The binder covers a mostly helical surface of a bacterial DNA-directed DNA polymerase, where small alanines lie among aromatic and charged side chains. No experimental measurements are used: structures and binding effects alike are computational predictions.

Target sequence: MKIVVIHGEDNVKSRNRLEEVLTRVKYKGYDLIKVAGKKVNLTETTRAQSLFGQKQLFVLDEPDVADFGEFIKDQGEISDASIIAYFGKEVGRLTLKYLPKGAKVEKFDIPHKLWAFLDSFYPGNGQASLRILHEALVGNPIEMILALLARHVRDLYWVASEPKTFSSPPWRVSKLKRQADKFSKKHQQKVTAFLAQADFKSKTGQADLLTSLDLLIIKELE

Starting binder: MARKEFAKRFREAAKELSKDGEEYAYAESFFFTMGVMPDSSLERLSFELLERLLRDFLEAWRSLNQ

The two are predicted to dock like this:
Amino acid sequence: MKIVVIHGEDNVKSRNRLEEVLTRVKYKGYDLIKVAGKKVNLTETTRAQSLFGQKQLFVLDEPDVADFGEFIKDQGEISDASIIAYFGKEVGRLTLKYLPKGAKVEKFDIPHKLWAFLDSFYPGNGQASLRILHEALVGNPIEMILALLARHVRDLYWVASEPKTFSSPPWRVSKLKRQADKFSKKHQQKVTAFLAQADFKSKTGQADLLTSLDLLIIKELE
Amino acid sequence: MARKEFAKRFREAAKELSKDGEEYAYAESFFFTMGVMPDSSLERLSFELLERLLRDFLEAWRSLNQ
Repeated sequence: MKIVVIHGEDNVKSRNRLEEVLTRVKYKGYDLIKVAGKKVNLTETTRAQSLFGQKQLFVLDEPDVADFGEFIKDQGEISDASIIAYFGKEVGRLTLKYLPKGAKVEKFDIPHKLWAFLDSFYPGNGQASLRILHEALVGNPIEMILALLARHVRDLYWVASEPKTFSSPPWRVSKLKRQADKFSKKHQQKVTAFLAQADFKSKTGQADLLTSLDLLIIKELE
Repeated sequence: MARKEFAKRFREAAKELSKDGEEYAYAESFFFTMGVMPDSSLERLSFELLERLLRDFLEAWRSLNQ
């Protein structure tokens, strides 16, 4: 098996990397076979032959991590398939251990200071959250911080409502649940609406995004 | 592809629940920022939960902008 894994929590950079690789492979004349969905038999699907005898690359777009782990464990040393597997989140080391020799793994991480900011964003923590925001701005564009905060708010809502479908280790689910519990429903709604307004006004040139985020933290996290 | 189907279902729901085109544009823009649009990992998010998130957003947006 010739396999490349692209993963990590920075799914903007990881998605851009995937598109770069796919463009290069298509230029080389590969037939790209996209595989997505939870109930796909990866072993049978990757045995499919090209209808026109072209070289094939199987693109696994966010497969089930457990199914992927089983697939590479069982087929990694015997399959001759060429595969790129993409995950919009970090894949655990216990899964990646089953990769065959010569597999390439590219991980796209969120900087530690950005995680510190996201974790600090809850009611009663406004002073710390504001300080950490400004520390995180060193080397990181404010638009990236907004996008990550918006996704984090989504994840808080998701974990509070359907934790079993949230693809993360139990320790991360527990951490997100504790953070989500610090918000009342009305307070979370106000924060969500304020973030949307900040995003929209920034994209339309009506307000400065950093000023909007500072105001959000001062008004809603104190 | 589940991602294309997810985006289609989101746009249908957002169009149905929004009171006008301006509100629809705000919902689409912010849900794109949240990674709801093009993020295929959200296939695991139930459609019922997505619809609830969208209703909660629109309720809060209307409250904030009144």

The binder's second helix lies against target Ala150, Arg154 and Phe200, its third reaches Trp158, and its fourth runs from Tyr157 to Gln197. Each mutant is made from the running best, initially the starting binder, and compared with it.

## Mutant 1

For Y26L + M34D + D56S, the predicted verdict is strongly destabilizing for binding. Originally, binder Tyr26 rests on target Phe200, Met34 on target Ala150 and Arg154, and Asp56 hydrogen-bonds to target Tyr157. The mutant has no reliable placement, so its contacts cannot explain the loss.

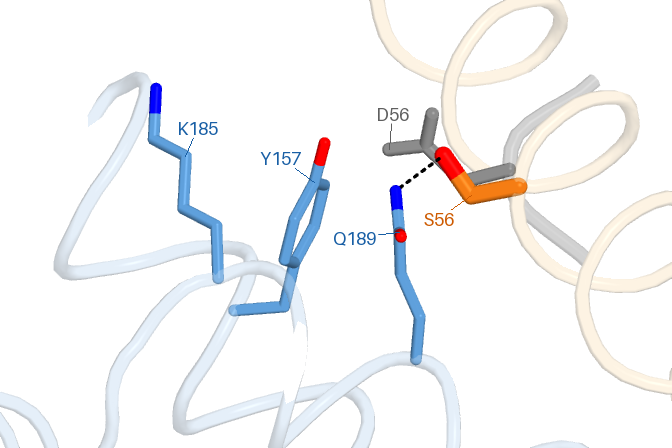
D56S is shown near target Tyr157, Lys185 and Gln189, with the old side chain gray, the new one orange and target residues blue. Dashes in these pictures mark polar contacts in a single prediction; the text counts only contacts that most of the models share.

## Mutant 2

On this prediction, M34A + R52K + D56E would make binding weaker. Binder Ala34 loses methionine's packing and its backbone hydrogen bond to target Arg154. Binder Glu56 keeps the bond to target Tyr157 and adds one to Gln189, but Lys52 brings positive charge near target Lys185. Lost packing and repulsion may outweigh the gain.

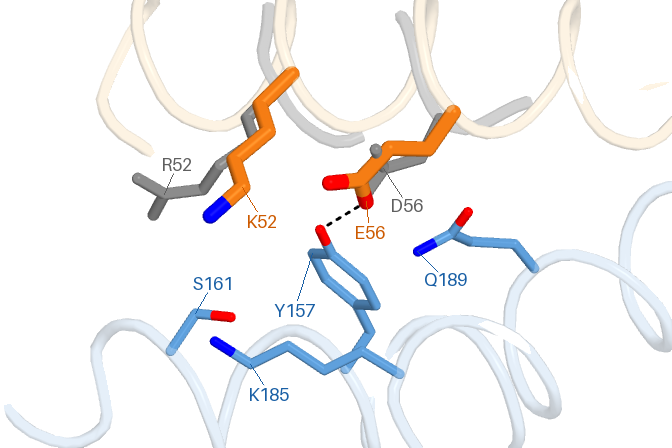
D56E and R52K are shown with target Tyr157, Lys185 and Gln189.

## Mutant 3

With F30L + R44F, the modelled grip on the target loosens. Binder Phe44 packs against target Lys38, replacing a like-charge pairing. In helix 2, however, Leu30 trades target Ala150 for Thr192, perhaps filling this nonpolar patch less well than phenylalanine.

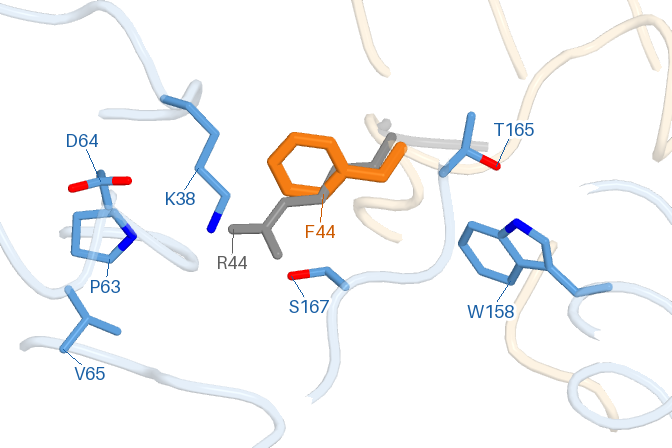
R44F is shown with target Lys38, Trp158 and Thr165.

## Mutant 4

T33F + G35D is predicted to be severely destabilizing for binding. Binder Thr33 hydrogen-bonds to target Asp199 and Lys203, which a phenylalanine side chain cannot do, and aspartate would restrict the loop at Gly35. This mutant also carries R52L, part of the same prediction, and yields no dependable pose to separate their effects.

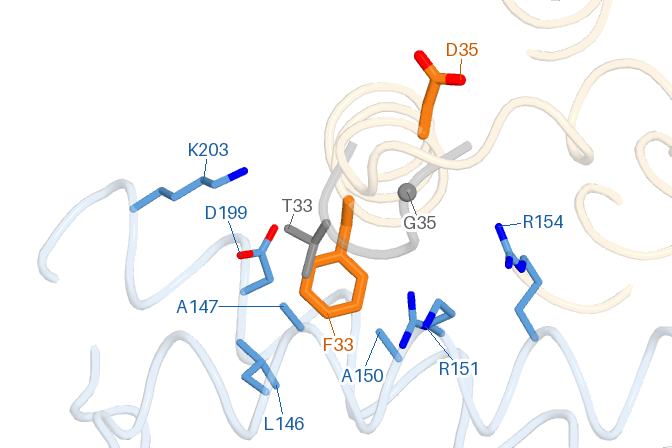
T33F and G35D are shown with target Arg154, Asp199 and Lys203.

## Mutant 5

L45D + S46H would be expected to weaken binding. Binder Asp45 leaves the target Trp158 ring, a natural partner for leucine, and lies against Lys38. Binder His46 reaches target Trp158 and Thr165 but gives up serine's hydrogen bonds to Glu162, apparently a poor exchange.

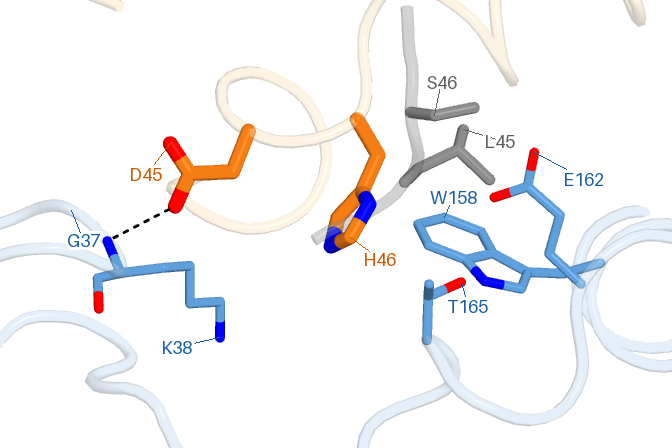
S46H and L45D are shown with target Lys38, Trp158 and Glu162.

## Mutant 6

The predicted grip of M34A + L49F loosens sharply. Binder Ala34 again only grazes the target, while Phe49 keeps target Tyr157, Ser161 and Glu162 but loses Trp158. The drop exceeds that of mutant 2, hinting that a rigid ring fits here less well than leucine.

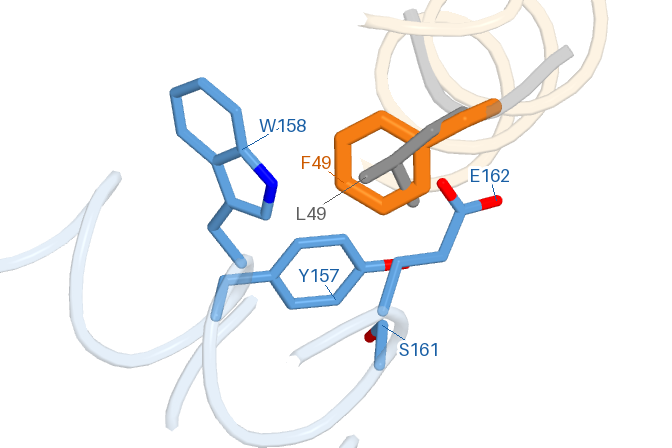
L49F is shown with target Tyr157, Trp158, Ser161 and Glu162.

## Mutant 7

For R52K + L64F, the computed verdict is destabilizing. Binder position 52 hardly meets the target either way, and Phe64 adds target Phe194 to leucine's contacts with Ala193 and Gln197. Backbone hydrogen bonds to target Tyr157 and Glu162 disappear, so the larger ring may shift helix 4.

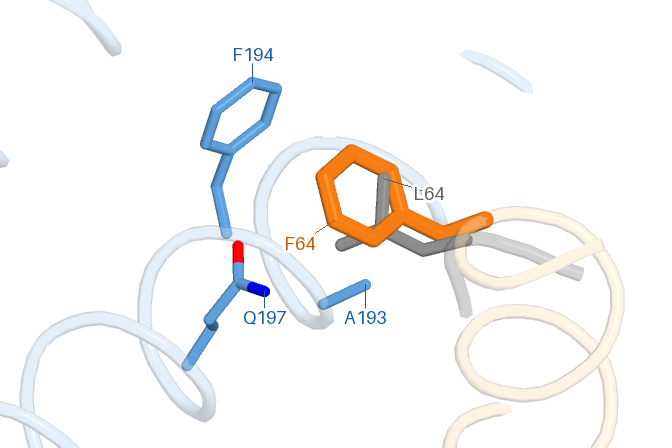
L64F is shown with target Ala193, Phe194 and Gln197.

## Mutant 8

On this prediction, F30Y + L42M would leave binding weaker. Binder Tyr30 keeps phenylalanine's contacts and adds target Thr192, but neighboring Met34 loses target Ala150 and its bond to Arg154. The added hydroxyl may crowd this patch, and binder Met42 also loses leucine's contact with target Trp158.

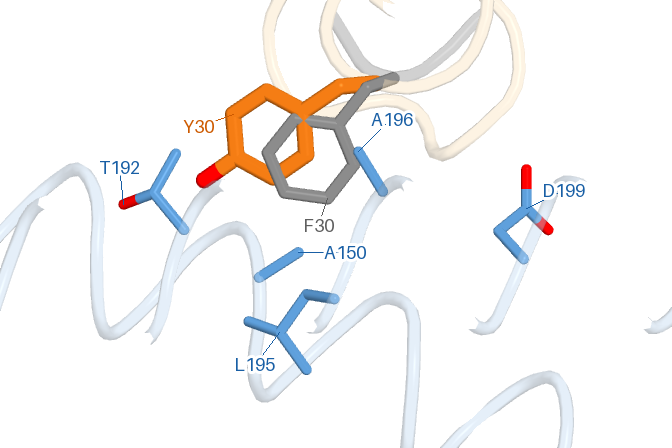
F30Y is shown with target Ala150, Thr192, Leu195 and Ala196.

## Mutant 9

With Y26K + L53F + W61V, the modelled grip tightens, and this becomes the running best. Binder Leu53 packs only against target Tyr157, whereas Phe53 also reaches Arg154, Gln189 and Thr192, plausibly filling spare room. Binder Lys26 still lies on target Phe200, as its long carbon chain allows. The smaller Val61 sits on target Ala193 in place of Ala196 and Gln197. No change can be credited alone, and all three carry forward.

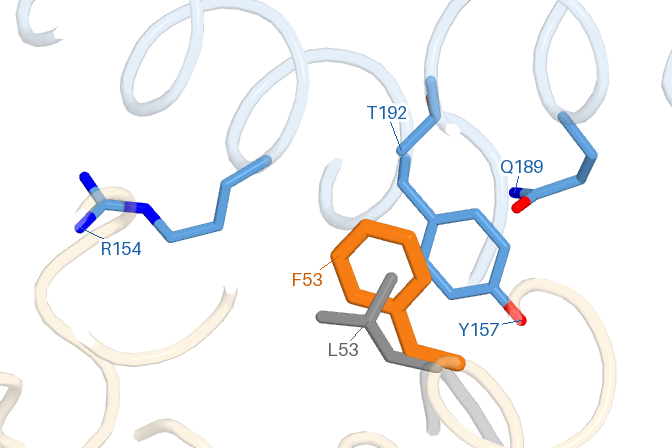
L53F is shown with target Arg154, Tyr157, Gln189 and Thr192.

## Mutant 10

G35I + M37G + R44N is predicted to be strongly destabilizing. Binder Ile35 gains packing and a backbone hydrogen bond with target Arg154, while position 37 makes no lasting contact. Binder Asn44 keeps target Thr165 but loses arginine's bond to the Lys164 backbone. These contacts hardly explain so large a loss; moving the glycine may strain the loop.

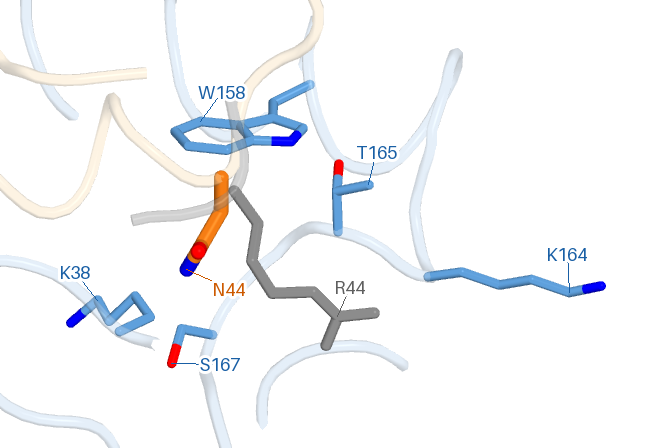
R44N is shown with target Lys164 and Thr165.

## Mutant 11

F30Q + F53V + F57L would be expected to make binding much weaker. The binder's three phenylalanines cover target Ala150, Tyr157, Thr192 and Ala196, among others. No credible pose emerges, but polar or smaller replacements probably leave this central surface poorly filled.

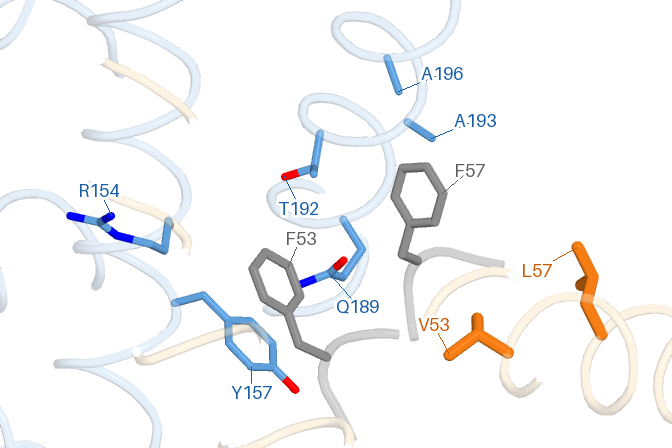
F53V and F57L, laid onto the earlier pose, are shown with target Tyr157, Thr192 and Ala196.

## Mutant 12

The predicted grip of M34L + V36L loosens. Binder Leu34 keeps target Ala150 but turns from Arg154 toward Leu146 and Asp199. Leu36 takes over the backbone bond to target Arg154, yet binder Ser29 and Thr33 both lose target Lys203. Branched leucine may seat helix 2 less well than flexible methionine.

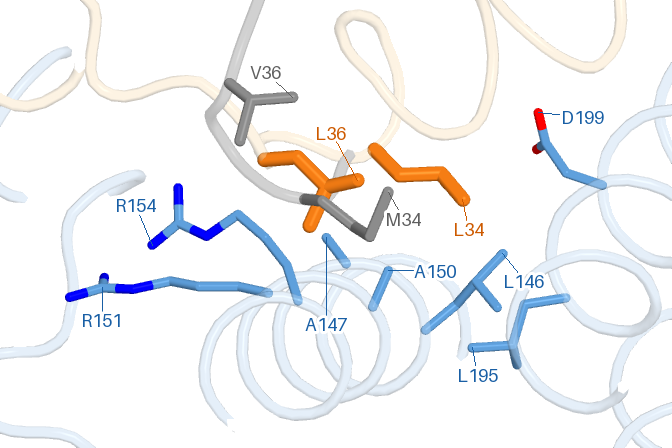
M34L and V36L, with the old binder laid onto the new pose, are shown near target Ala150, Arg151 and Arg154.

## Mutant 13

For F30Y + M34F + D56Y, the computed verdict is severely destabilizing. Bulkier side chains at binder positions 30 and 34 could compete for space over target Ala150, and Tyr56 cannot keep aspartate's salt bridge to target Lys185. With no trustworthy pose, these reasons remain conjecture.

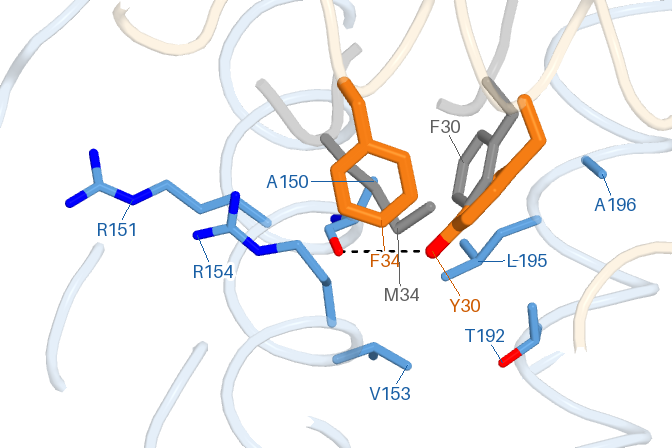
F30Y and M34F are shown with target Ala150, Arg154 and Leu195.

## Mutant 14

On this prediction, F30S + M34L would make binding far weaker, and the mutant cannot be placed reliably. M34L accompanies a milder loss in mutant 12, which casts suspicion on binder Ser30: it is probably too small and polar to cover target Ala150, Leu195 and Ala196.

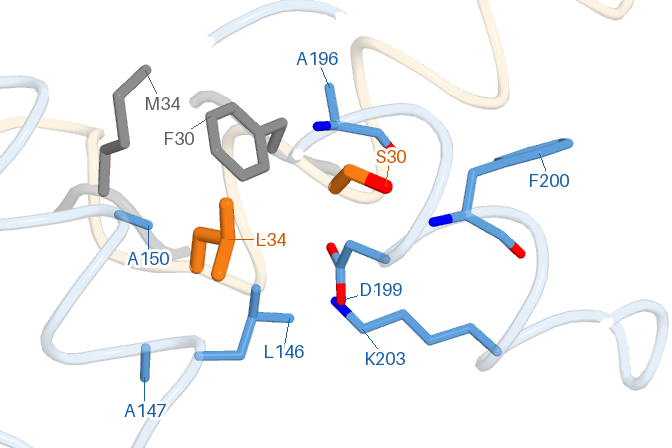
M34L and F30S, laid onto the earlier pose, are shown with target Ala150, Ala196 and Asp199.

## Mutant 15

With P38N + S41V, the modelled grip tightens, and both changes enter the running best. Binder Ser41 merely brushes target Glu62, whereas nonpolar Val41 packs against Trp158, joined by binder Arg44. Position 38 has no stable target contact before or after. Removing its proline may relax the loop, where binder Gly35 now makes a backbone hydrogen bond to target Arg154.

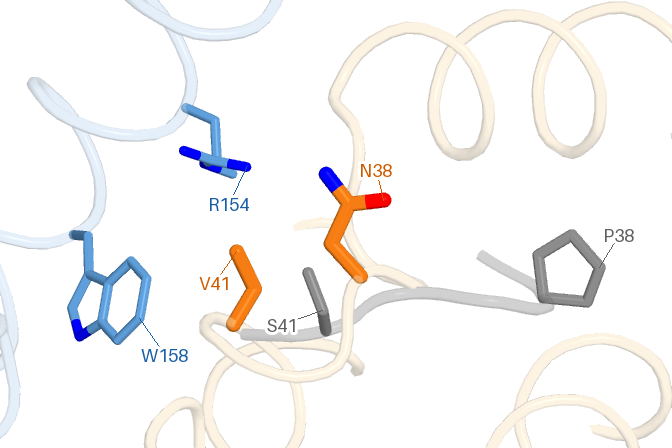
S41V and P38N, with the old binder laid onto the new pose, are shown near target Arg154 and Trp158.

## Mutant 16

G35I + R44Q is predicted to be strongly destabilizing. Binder Ile35 packs against target Arg154 but loses glycine's backbone bond. Binder Gln44 keeps target Trp158 and Ser167 and adds a bond to the Ser167 backbone. As in mutant 10, loop strain or the missing arginine could be responsible.

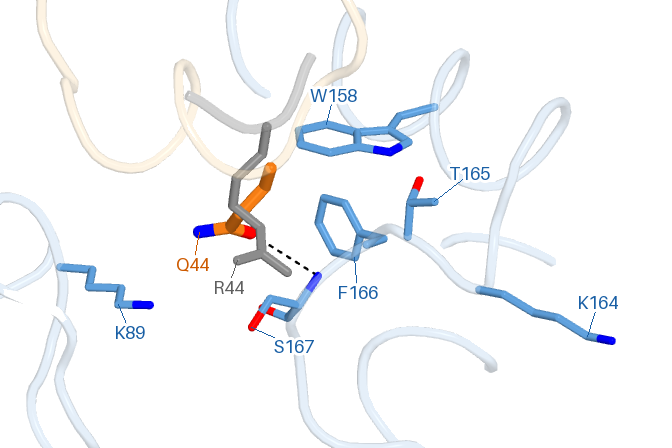
R44Q is shown with target Trp158 and Ser167.

## What the predictions favor

The best design overall is mutant 15, which carries Y26K + P38N + S41V + L53F + W61V. It has a confidently modelled interface and is predicted to bind far better than the starting binder.

Final binder: MARKEFAKRFREAAKELSKDGEEYAKAESFFFTMGVMNDSVLERLSFELLERFLRDFLEAVRSLNQ

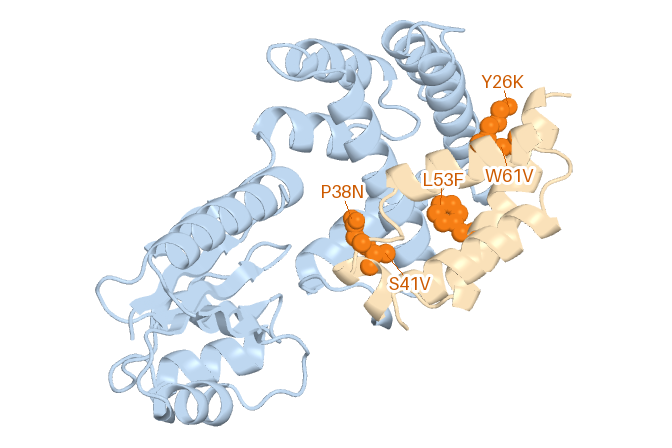
The whole final complex is shown with the target pale blue, the binder pale orange and the side chains that differ from the start as orange spheres.

Because every mutant combines changes, preferences at single positions are inferences. The predictions favor a nonpolar center, with binder Phe30, Phe53 and Phe57 covering target Ala150, Tyr157, Thr192 and Ala196, and flexible Met34 beside Arg154. Target Trp158 is best surrounded by binder Val41, Leu45, Leu49 and the long side chain of Arg44. At the rim, small polar side chains supply hydrogen bonds: binder Ser29 and Thr33 to target Lys203, Ser46 to target Glu162, and Asp56 to target Tyr157.

The predictions argue against shrinking the central phenylalanines or making them polar, replacing binder Met34 or Gly35, and putting an acidic residue at position 45. They also discourage extra rings at binder positions 49 and 64. Added bulk appears useful on this target only where it leaves the neighboring packing and hydrogen bonds largely in place.